# Tuning a minibinder against a protein-tyrosine phosphatase

Our target is a protein-tyrosine phosphatase from Rhodobacterales.

Target sequence: MLTDFPRLLTVPGVLNIRDLGGYRTRRGHQTRWRSLYRGDSPHTMRPEGGEVLRGAGLRSVIDLRSHHETVDEPNPLARTPDVAYHTIPLFDDLAPTIKDVKARNSDDLLLDLYMEALNAQSGAVRSVLATIAAAPEGAVLFHCTAGKDRTGIIAALLLGAADVEREDIVADYALTGAHIVPLVERLLARTRATGGDPVTHARFLRCEAPTMEAMLDHIEKRHGSIAGYLTDIGLEVADIEALRDRLLGG

Starting minibinder: PTDRERAASYAYRQRSLATLREAIRDGDPPDVIELLAFFLATSAAMSPEERAELRALHDEFRRLQ

Predicted complex (target, then binder):
């Protein structure tokens, strides 16, 4: 039997840091524990959290948040000793992107934004993945604000690059909902205070299997596979192999 | 953050409010308008004045429905 580590890391002041280890691949391998972490923003991390993360093997951070998010809510991991910190925004200028969404799925605006990220922000996606591929020895954390959307896209691409079963990719995405409940409650209260439609705004905060299933379907239709997508956006073969090595151990 | 970074963040929020105003004026789909409003409402840096502007825009949008 495989040795299990905790999926969710207990980091004081942070909600949603999870290990991508322990997922089975189609070829019978398992993704490595303590190699890649996904998560929410650590801006509220308590002082001892950096040592917790370093003790869990963390050596590199990819902050997917926009420049303005990092200014407004600074990342304490940027000052953590022996941790490399990278800012690579996915959707650095989100409002015009939202307004200009061209391909519409009438049922799911989040899906439309995910496809916009994959297609129009492919340079940033490639940069994130190449930076992970080139990272020094040790674990890499990639995160956004909630650890849901931008982070979920990258996690799906990484797990797909390792040939993880589709059902597990979708289930990993959907795990987020249970971990971010306090954040969801706070954000809904904010949106109600400014007159937001509570039903619609609650939908934006959901992290549901059908959205990720539909994203994977669109990738298959357009690119044949996640590996095909990675090739089509110009990720080098050596980088793809390095990502698989980080995920599977070579 | 520096005064320059705070000013840039303010300018970004103002452009985002302008984008929302434009979307309402253009009759963009309601879910697009609501997502723009959601993005602004959840920003950590919104001042009380900016929140009041957002509410006023959202009230205007609702009247058009």
């Amino acid at each position: 039997m495989l040795t299990d580590f905790p999926r969710l890391l207990t980091v004081p002041g942070v909600l949603n840091i999870r290990d991508l280890g322990g997922y089975r691949t189609r070829r019978g391998h398992q993704t490595r524990w303590r190699s890649l972490y996904r998560g929410d923003s650590p801006h509220t991390m308590r002082p001892e959290g950096g040592e917790v993360l370093r003790g869990a093997g963390l050596r590199s951070v990819i902050d997917l948040r926009s420049h303005h998010e990092t200014v407004d809510e600074p990342n304490p991991l940027a000052r953590t000793p022996d941790v490399a910190y990278h800012t690579i925004p996915l959707f650095d200028d989100l409002a015009p992107t939202i307004k200009d969404v061209k391909a519409r799925n009438s049922d799911d605006l989040l899906l439309d934004l995910y496809m916009e990220a994959l297609n129009a922000q492919s340079g940033a996606v490639r940069s994130v993945l190449a930076t992970i591929a080139a990272a020094p020895e040790g674990a890499v954390l990639f995160h956004c604000t909630a650890g849901k959307d931008r982070t979920g896209i990258i996690a799906a691409l990484l797990l797909g690059a390792a040939d993880v079963e589709r059902e597990d990719i979708v289930a990993d995405y959907a795990l987020t909902g249970a971990h971010i409940v306090p954040l969801v409650e706070r954000l809904l209260a904010r949106t109600r205070a400014t007159g937001g439609d509570p039903v619609t705004h609650a939908r934006f905060l959901r992290c549901e299997a059908p959205t990720m299933e539909a994203m994977l379907d669109h990738i298959e239709k357009r690119h044949g596979s996640i590996a095909g997508y990675l090739t089509d956006i110009g990720l080098e073969v050596a980088d793809i192999e390095a990502l698989r090595d980080r995920l599977l151990g070579g | 953050p520096t005064d320059r970074e705070r000013a840039a963040s303010y300018a970004y929020r103002q452009r985002s409010l302008a984008t929302l105003r434009e979307a309402i004026r253009d009759g963009d789909p309601p879910d697009v308008i609501e997502l723009l409003a959601f993005f602004l409402a959840t920003s950590a840096a919104m001042s009380p004045e900016e929140r009041a502007e957002l509410r006023a825009l959202h009230d205007e949008f609702r009247r058009l429905q």

Every structure and binding effect here is a model's prediction, and none comes from an experiment.

## Round 1: H58N

We begin in the binder's third helix with H58N, and computed binding goes up. The histidine rests against the target's G195 and G196. Asparagine stays against G195 and adds a hydrogen bond to the backbone of T194. A short amide probably suits this exposed backbone, enough to offset the binder's F38 and A41 losing touch with the target's T191. We carry N58 forward.

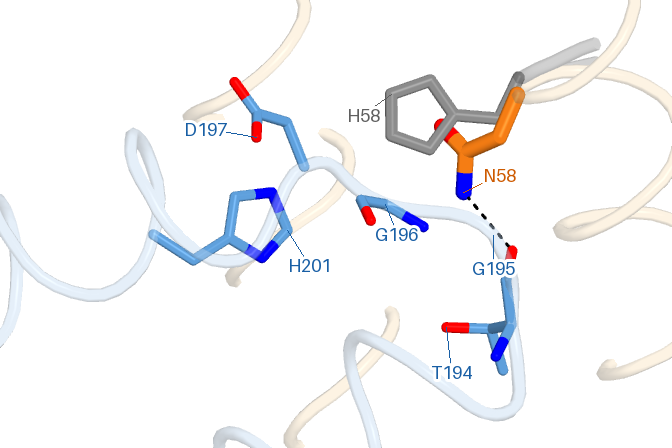
H58N beside the target's T194, G195 and G196, with the old side chain in gray, the new one in orange and target residues in blue. Dashes in these pictures mark polar contacts in a single prediction; only those that persist from model to model count as bonds in the text.

## Round 2: D31I and F38K

Now we swap D31I and F38K in helix 2, and predicted binding is much weaker. Isoleucine keeps contact with the target's L109 but gives up a salt bridge to R203. Lysine reaches only the target's H201, where phenylalanine also covers F204 and L205. A charge beside that greasy patch is a plausible cost, but we can't separate it from the lost salt bridge.

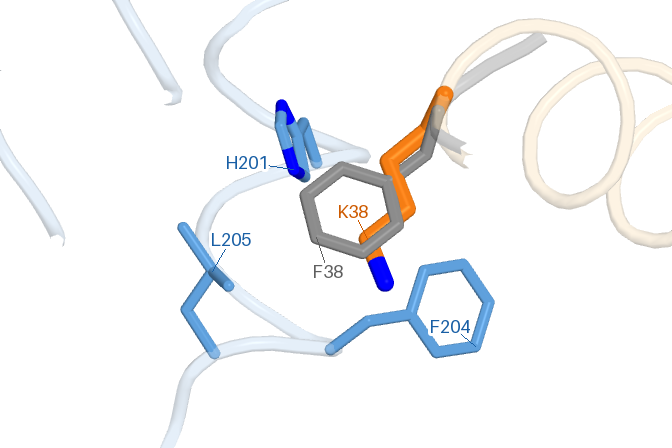
F38K with the target's H201, F204 and L205.

## Round 3: F39N

With F39N, also in helix 2, computed binding holds about level. Phenylalanine leans on the target's L94 and I98, which asparagine hardly reaches. The binder's Y12 also loses its hydrogen bond to the target's L94 backbone, while helix 1 gains contact with K99. The ring seems dispensable, but with no gain, the best design so far stands.

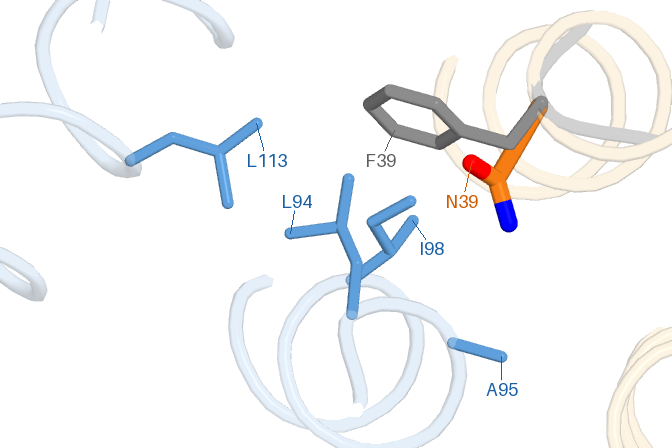
F39N near the target's L94, A95 and I98.

## Round 4: P1W and N58L

Pairing P1W with N58L gives a far poorer predicted binder. At the binder's tip, tryptophan keeps proline's contact with the target's V71, bonds to its backbone and reaches P74. Leucine at 58, though, cannot make the side-chain hydrogen bond to the target's T194 and only grazes that stretch. That loss may outweigh the new contacts, although either swap could be responsible.

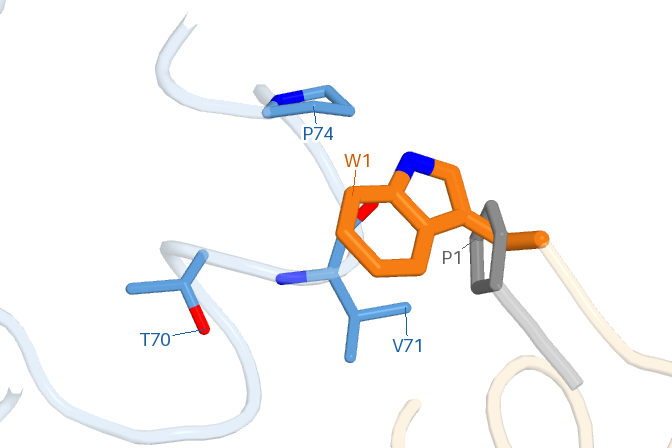
P1W alongside the target's T70, V71 and P74.

## Round 5: A8L and N58M

Next come A8L and N58M, and computed binding goes down sharply. In helix 1, alanine just brushes the target's H68, and leucine finds no lasting partner. Methionine at 58 touches the target's G195 without bonding to T194, and the whole binder shifts. Again the missing amide is a suspect, and again a second swap clouds the case.

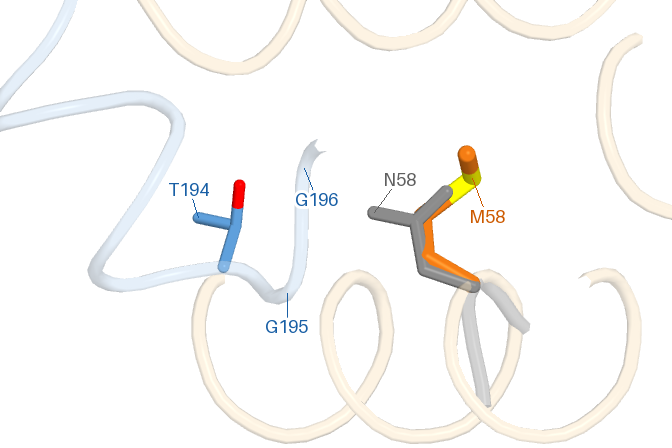
N58M next to the target's T194, G195 and G196.

## Round 6: F39W and R51L

F39W and R51L together leave predicted binding about the same. Tryptophan stays on the target's L94 and trades I98 for E69. In helix 3, leucine lies against the target's T194 as arginine does, which suggests that this contact needs no charge. We keep neither swap.

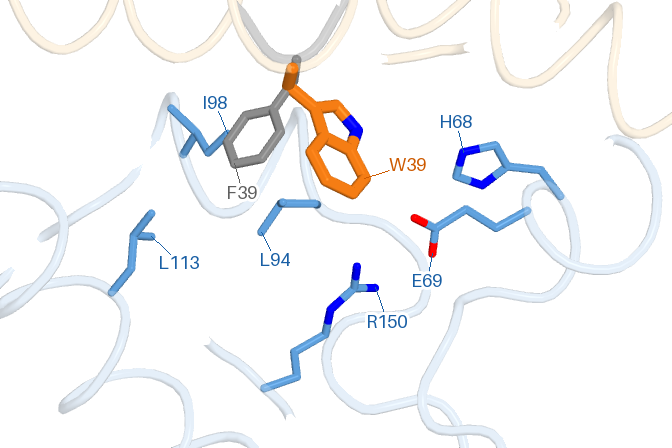
F39W among the target's E69, L94 and I98.

## Round 7: R15Q and E34K

Make R15Q and E34K, and predicted binding is far weaker. R15, in helix 1, has only a faint contact with the target's D93 to lose. E34, in helix 2, hydrogen-bonds to the target's H201 and D197 backbone and touches T200 and F204. Lysine retains just the T200 contact and a backbone bond to H201, and the pose moves. You might expect a positive charge to suit D197, but glutamate's hydrogen bonds may matter more, though neither swap is tested alone.

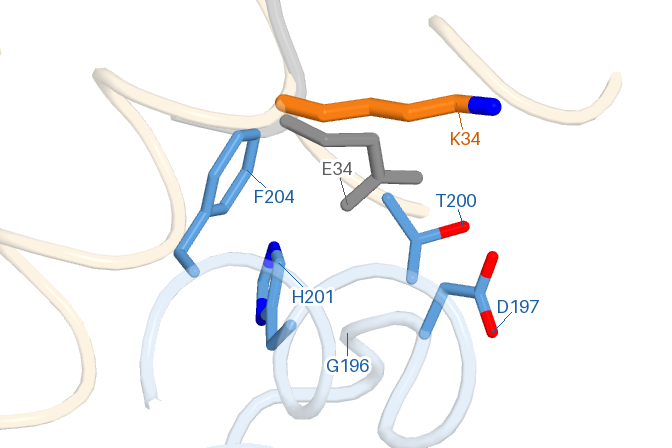
E34K with the target's D197, T200, H201 and F204.

## Round 8: L36M and N58V

L36M with N58V makes a poorer predicted binder. In helix 2, methionine extends leucine's contact with the target's I98 to A95 and K99. Valine at 58 sits against the target's G195 but lacks the bond to T194. Each hydrophobic replacement for N58 has now accompanied a loss, which points toward that bond without proving its role.

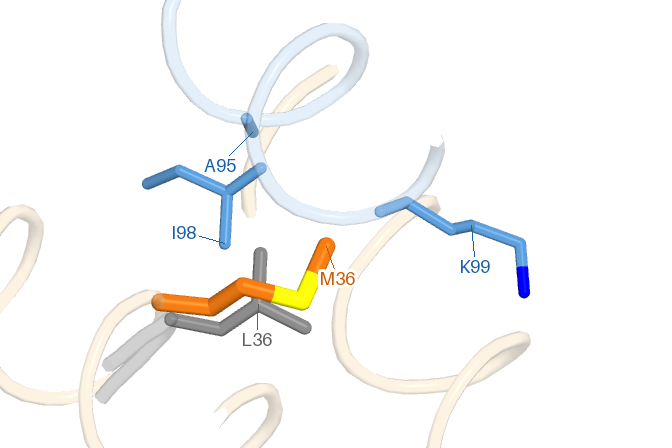
L36M beside the target's A95, I98 and K99.

## Round 9: E5K and Y12K

In helix 1 we try E5K and Y12K, and computed binding drops a long way. Beforehand, E5 lies against the target's V71, while Y12 contacts H68 and D93 and bonds to the L94 backbone. The variant cannot be placed reliably, so we have no new contacts to read. Lost aromatic packing and added positive charge are both possible causes.

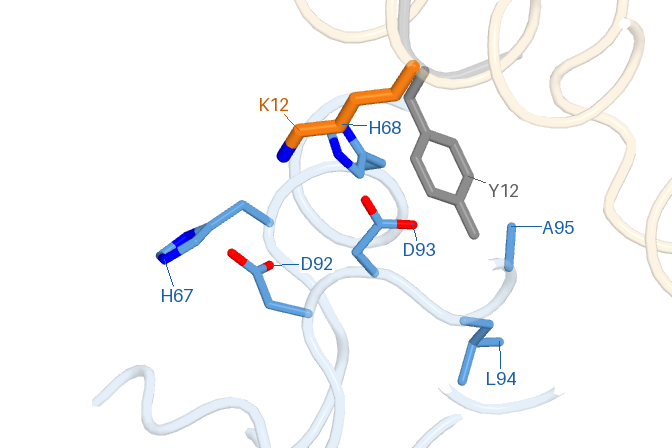
Y12K laid onto the earlier design's pose, near the target's H68, D93 and L94.

## Round 10: A37S

The single swap A37S, in helix 2, yields a much poorer predicted binder. Alanine only skims the target's H201, and the serine variant has no trustworthy placement. Serine is more polar and less inclined to form a helix, but the contacts don't explain so large an effect.

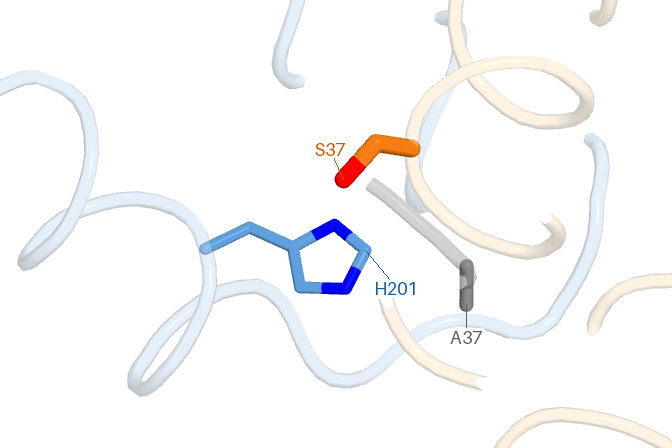
A37S laid onto the earlier design's pose, with the target's H201.

## Round 11: L54Y

With L54Y in helix 3, predicted binding is weaker. Both side chains touch the target's T194, so look farther out. The binder's E34 and Y12 lose their bonds to the target's D197 and L94 backbones, although contacts appear around I98 and K99. Perhaps the bulkier ring disturbs how the helices sit.

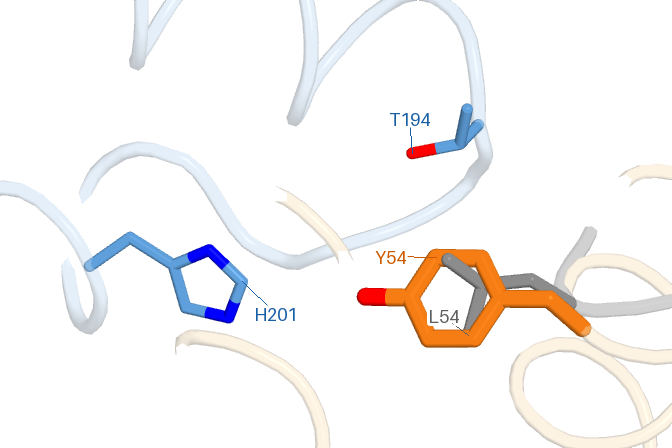
L54Y near the target's T194 and H201.

## Round 12: F38L and F39N

Back in helix 2, F38L and F39N give a better predicted binder. Leucine covers the same target residues as phenylalanine: H201, F204 and L205. Asparagine again hardly reaches the target's L94 and I98, the binder's Y12 loses its backbone bond, and contacts form with the target's K99.

Remember that F39N alone changes little. That points to leucine, perhaps as an easier fit on this patch, though it may need N39 beside it. Both swaps join N58 in the best design so far.

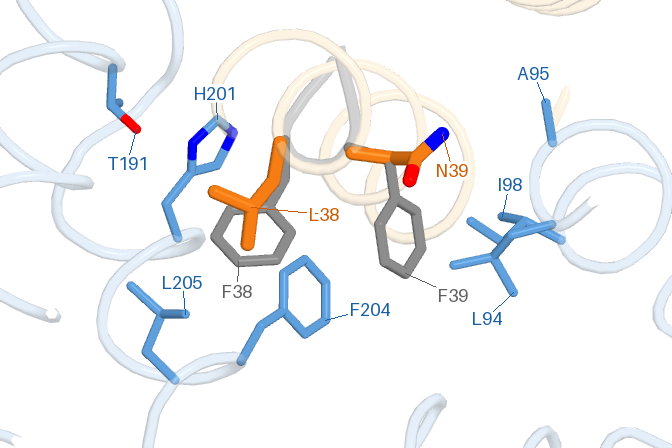
F38L and F39N with the target's L94, I98, H201, F204 and L205.

## Round 13: R51E and L54Q

On that new background, R51E and L54Q leave computed binding essentially unchanged. Both helix 3 positions still touch the target's T194, and backbone bonding to its R190 passes from the binder's T42 to A41 and S43. This edge appears to accept polar side chains, even with a reversed charge. Neither swap is carried on.

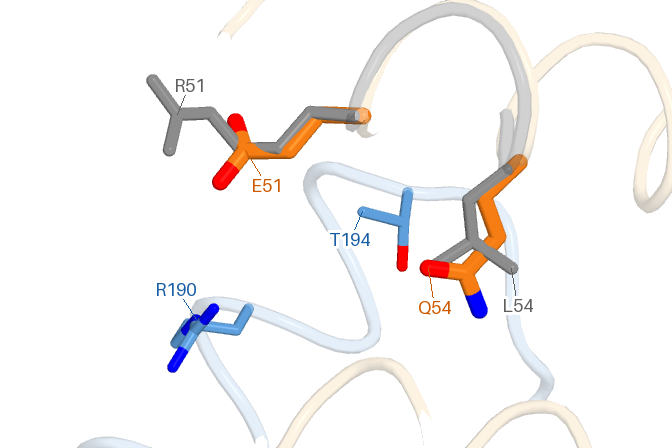
R51E and L54Q beside the target's R190 and T194.

## Round 14: L38V and R62Q

Computed binding goes down with L38V and R62Q. Valine keeps the target's H201 but loses F204 and L205, presumably because it is too short. In helix 3, glutamine gives up arginine's hydrogen bond to the target's G195 backbone. The binder's E34 also loses bonds to the target's D197 and H201. Either swap could account for the decline.

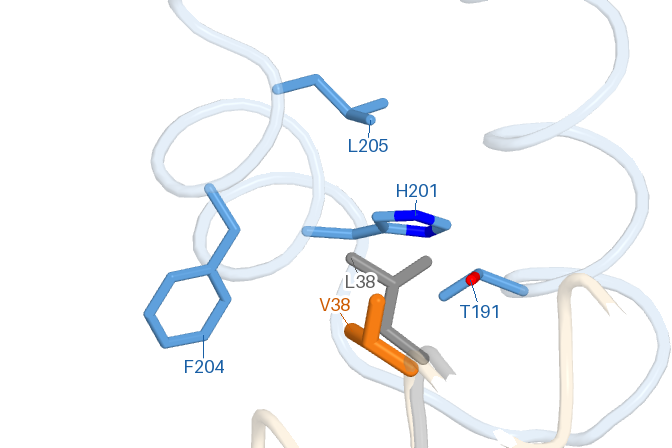
L38V with the target's H201, F204 and L205.

## Round 15: R55H

R55H, in helix 3, makes an about equally good predicted binder. Histidine loses arginine's hydrogen bond to the target's A193 backbone but still lies along T194 and G195. That bond apparently contributes little. We stay with arginine.

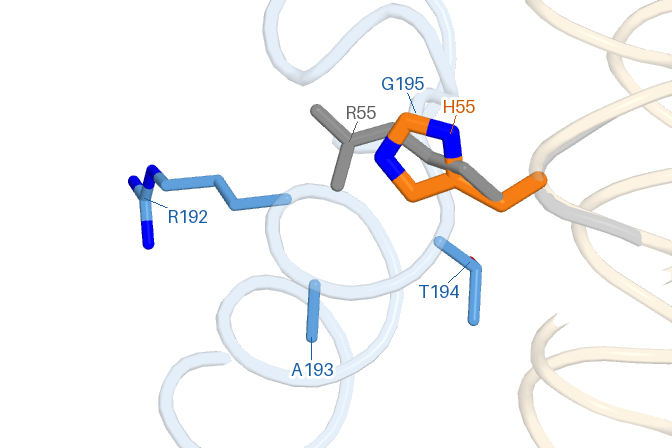
R55H alongside the target's A193, T194 and G195.

## Round 16: Y10R

Try Y10R in helix 1, and predicted binding scarcely moves. Neither side chain holds a contact with the target, which probably explains it. A salt bridge appears between the binder's R13 and the target's D72 without evident benefit, and tyrosine stays.

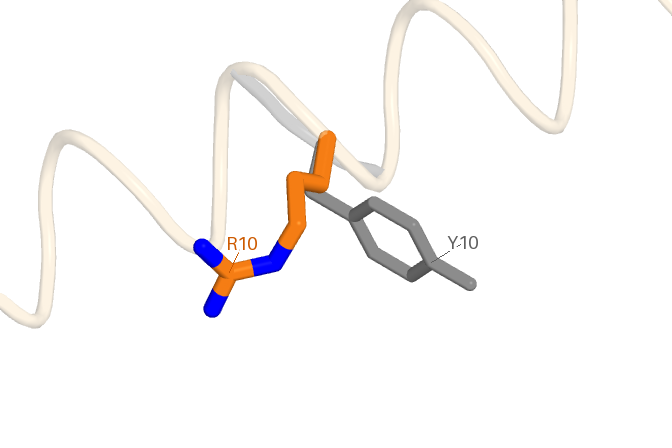
Y10R, with no target residue close enough to draw.

## Round 17: T19V and A37M

After T19V and A37M, predicted binding is weaker. Valine in helix 1 keeps threonine's contacts with the target's A95 and K99 and adds P96. Methionine, for all its length, only brushes the target's G196 and H201, and the binder's R51 leaves T194. These contacts offer no clear cause, though round 10 suggests that position 37 is sensitive.

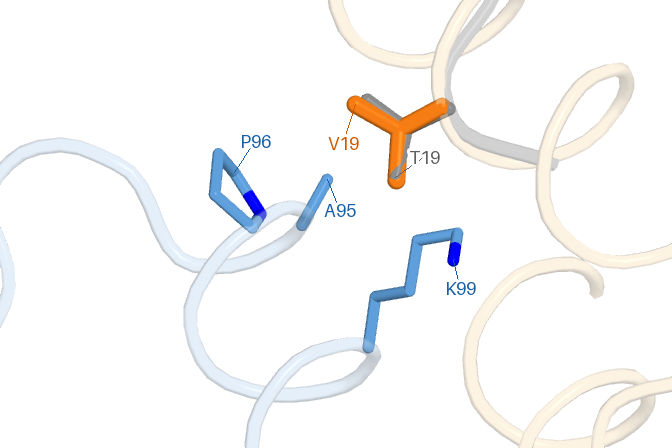
T19V near the target's A95, P96 and K99.

## Round 18: R51A

With R51A, computed binding stays about where it is. Alanine all but gives up arginine's contact with the target's T194, so that contact seems to matter little, in keeping with the leucine and glutamate variants. R51 remains.

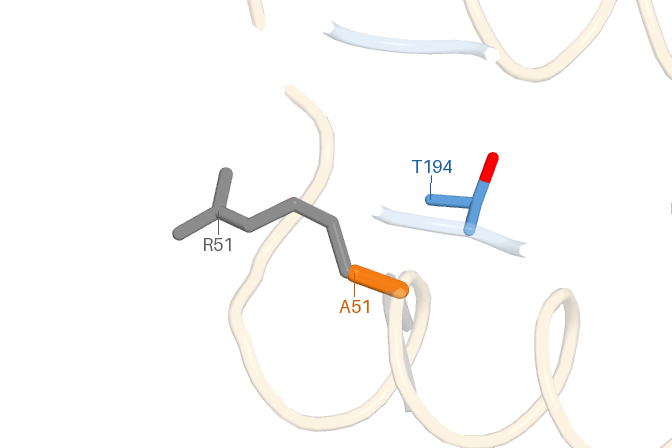
R51A beside the target's T194.

## What the predictions favor

The best design overall carries H58N, F38L and F39N, and is a better predicted binder than the start.

Final design: PTDRERAASYAYRQRSLATLREAIRDGDPPDVIELLALNLATSAAMSPEERAELRALNDEFRRLQ

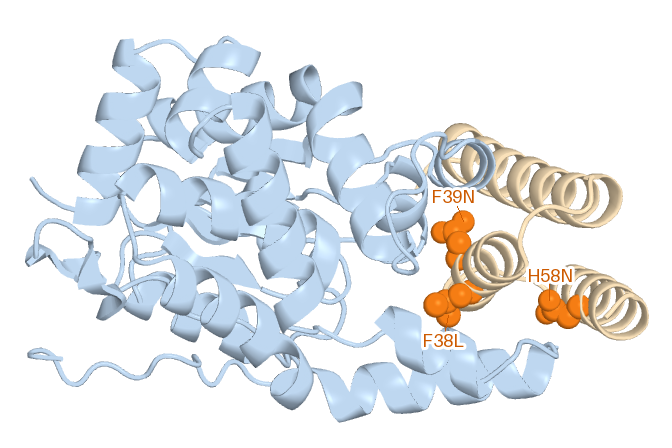
The final complex, with the target in pale blue, the binder in pale orange and the side chains changed by H58N, F38L and F39N as orange spheres.

So what does this target want? On the binder's helix 2, the predictions favor a hydrophobic side chain at 38 that reaches the target's F204 and L205, with leucine, beside N39, doing best. They favor glutamate at 34, hydrogen-bonded to the target's H201 and D197 backbone, and alanine at 37. The binder's V32, L35 and L36 supply hydrophobic contact around the target's I98.

On helix 3, they favor asparagine at 58, bonded to the target's T194 backbone. The binder's R62, E5 and Y12 also look worth keeping, though the evidence comes from paired swaps. Binder positions 10, 39, 51 and 55 tolerate the changes we have tried.

The predictions argue against lysine at 5, 12, 34 or 38, valine at 38, hydrophobic residues at 58 and methionine at 37, all seen only in pairs, and more directly against serine at 37 and tyrosine at 54. They favor a binder that covers the target's hydrophobic patches and offers well-placed polar groups to its exposed backbone.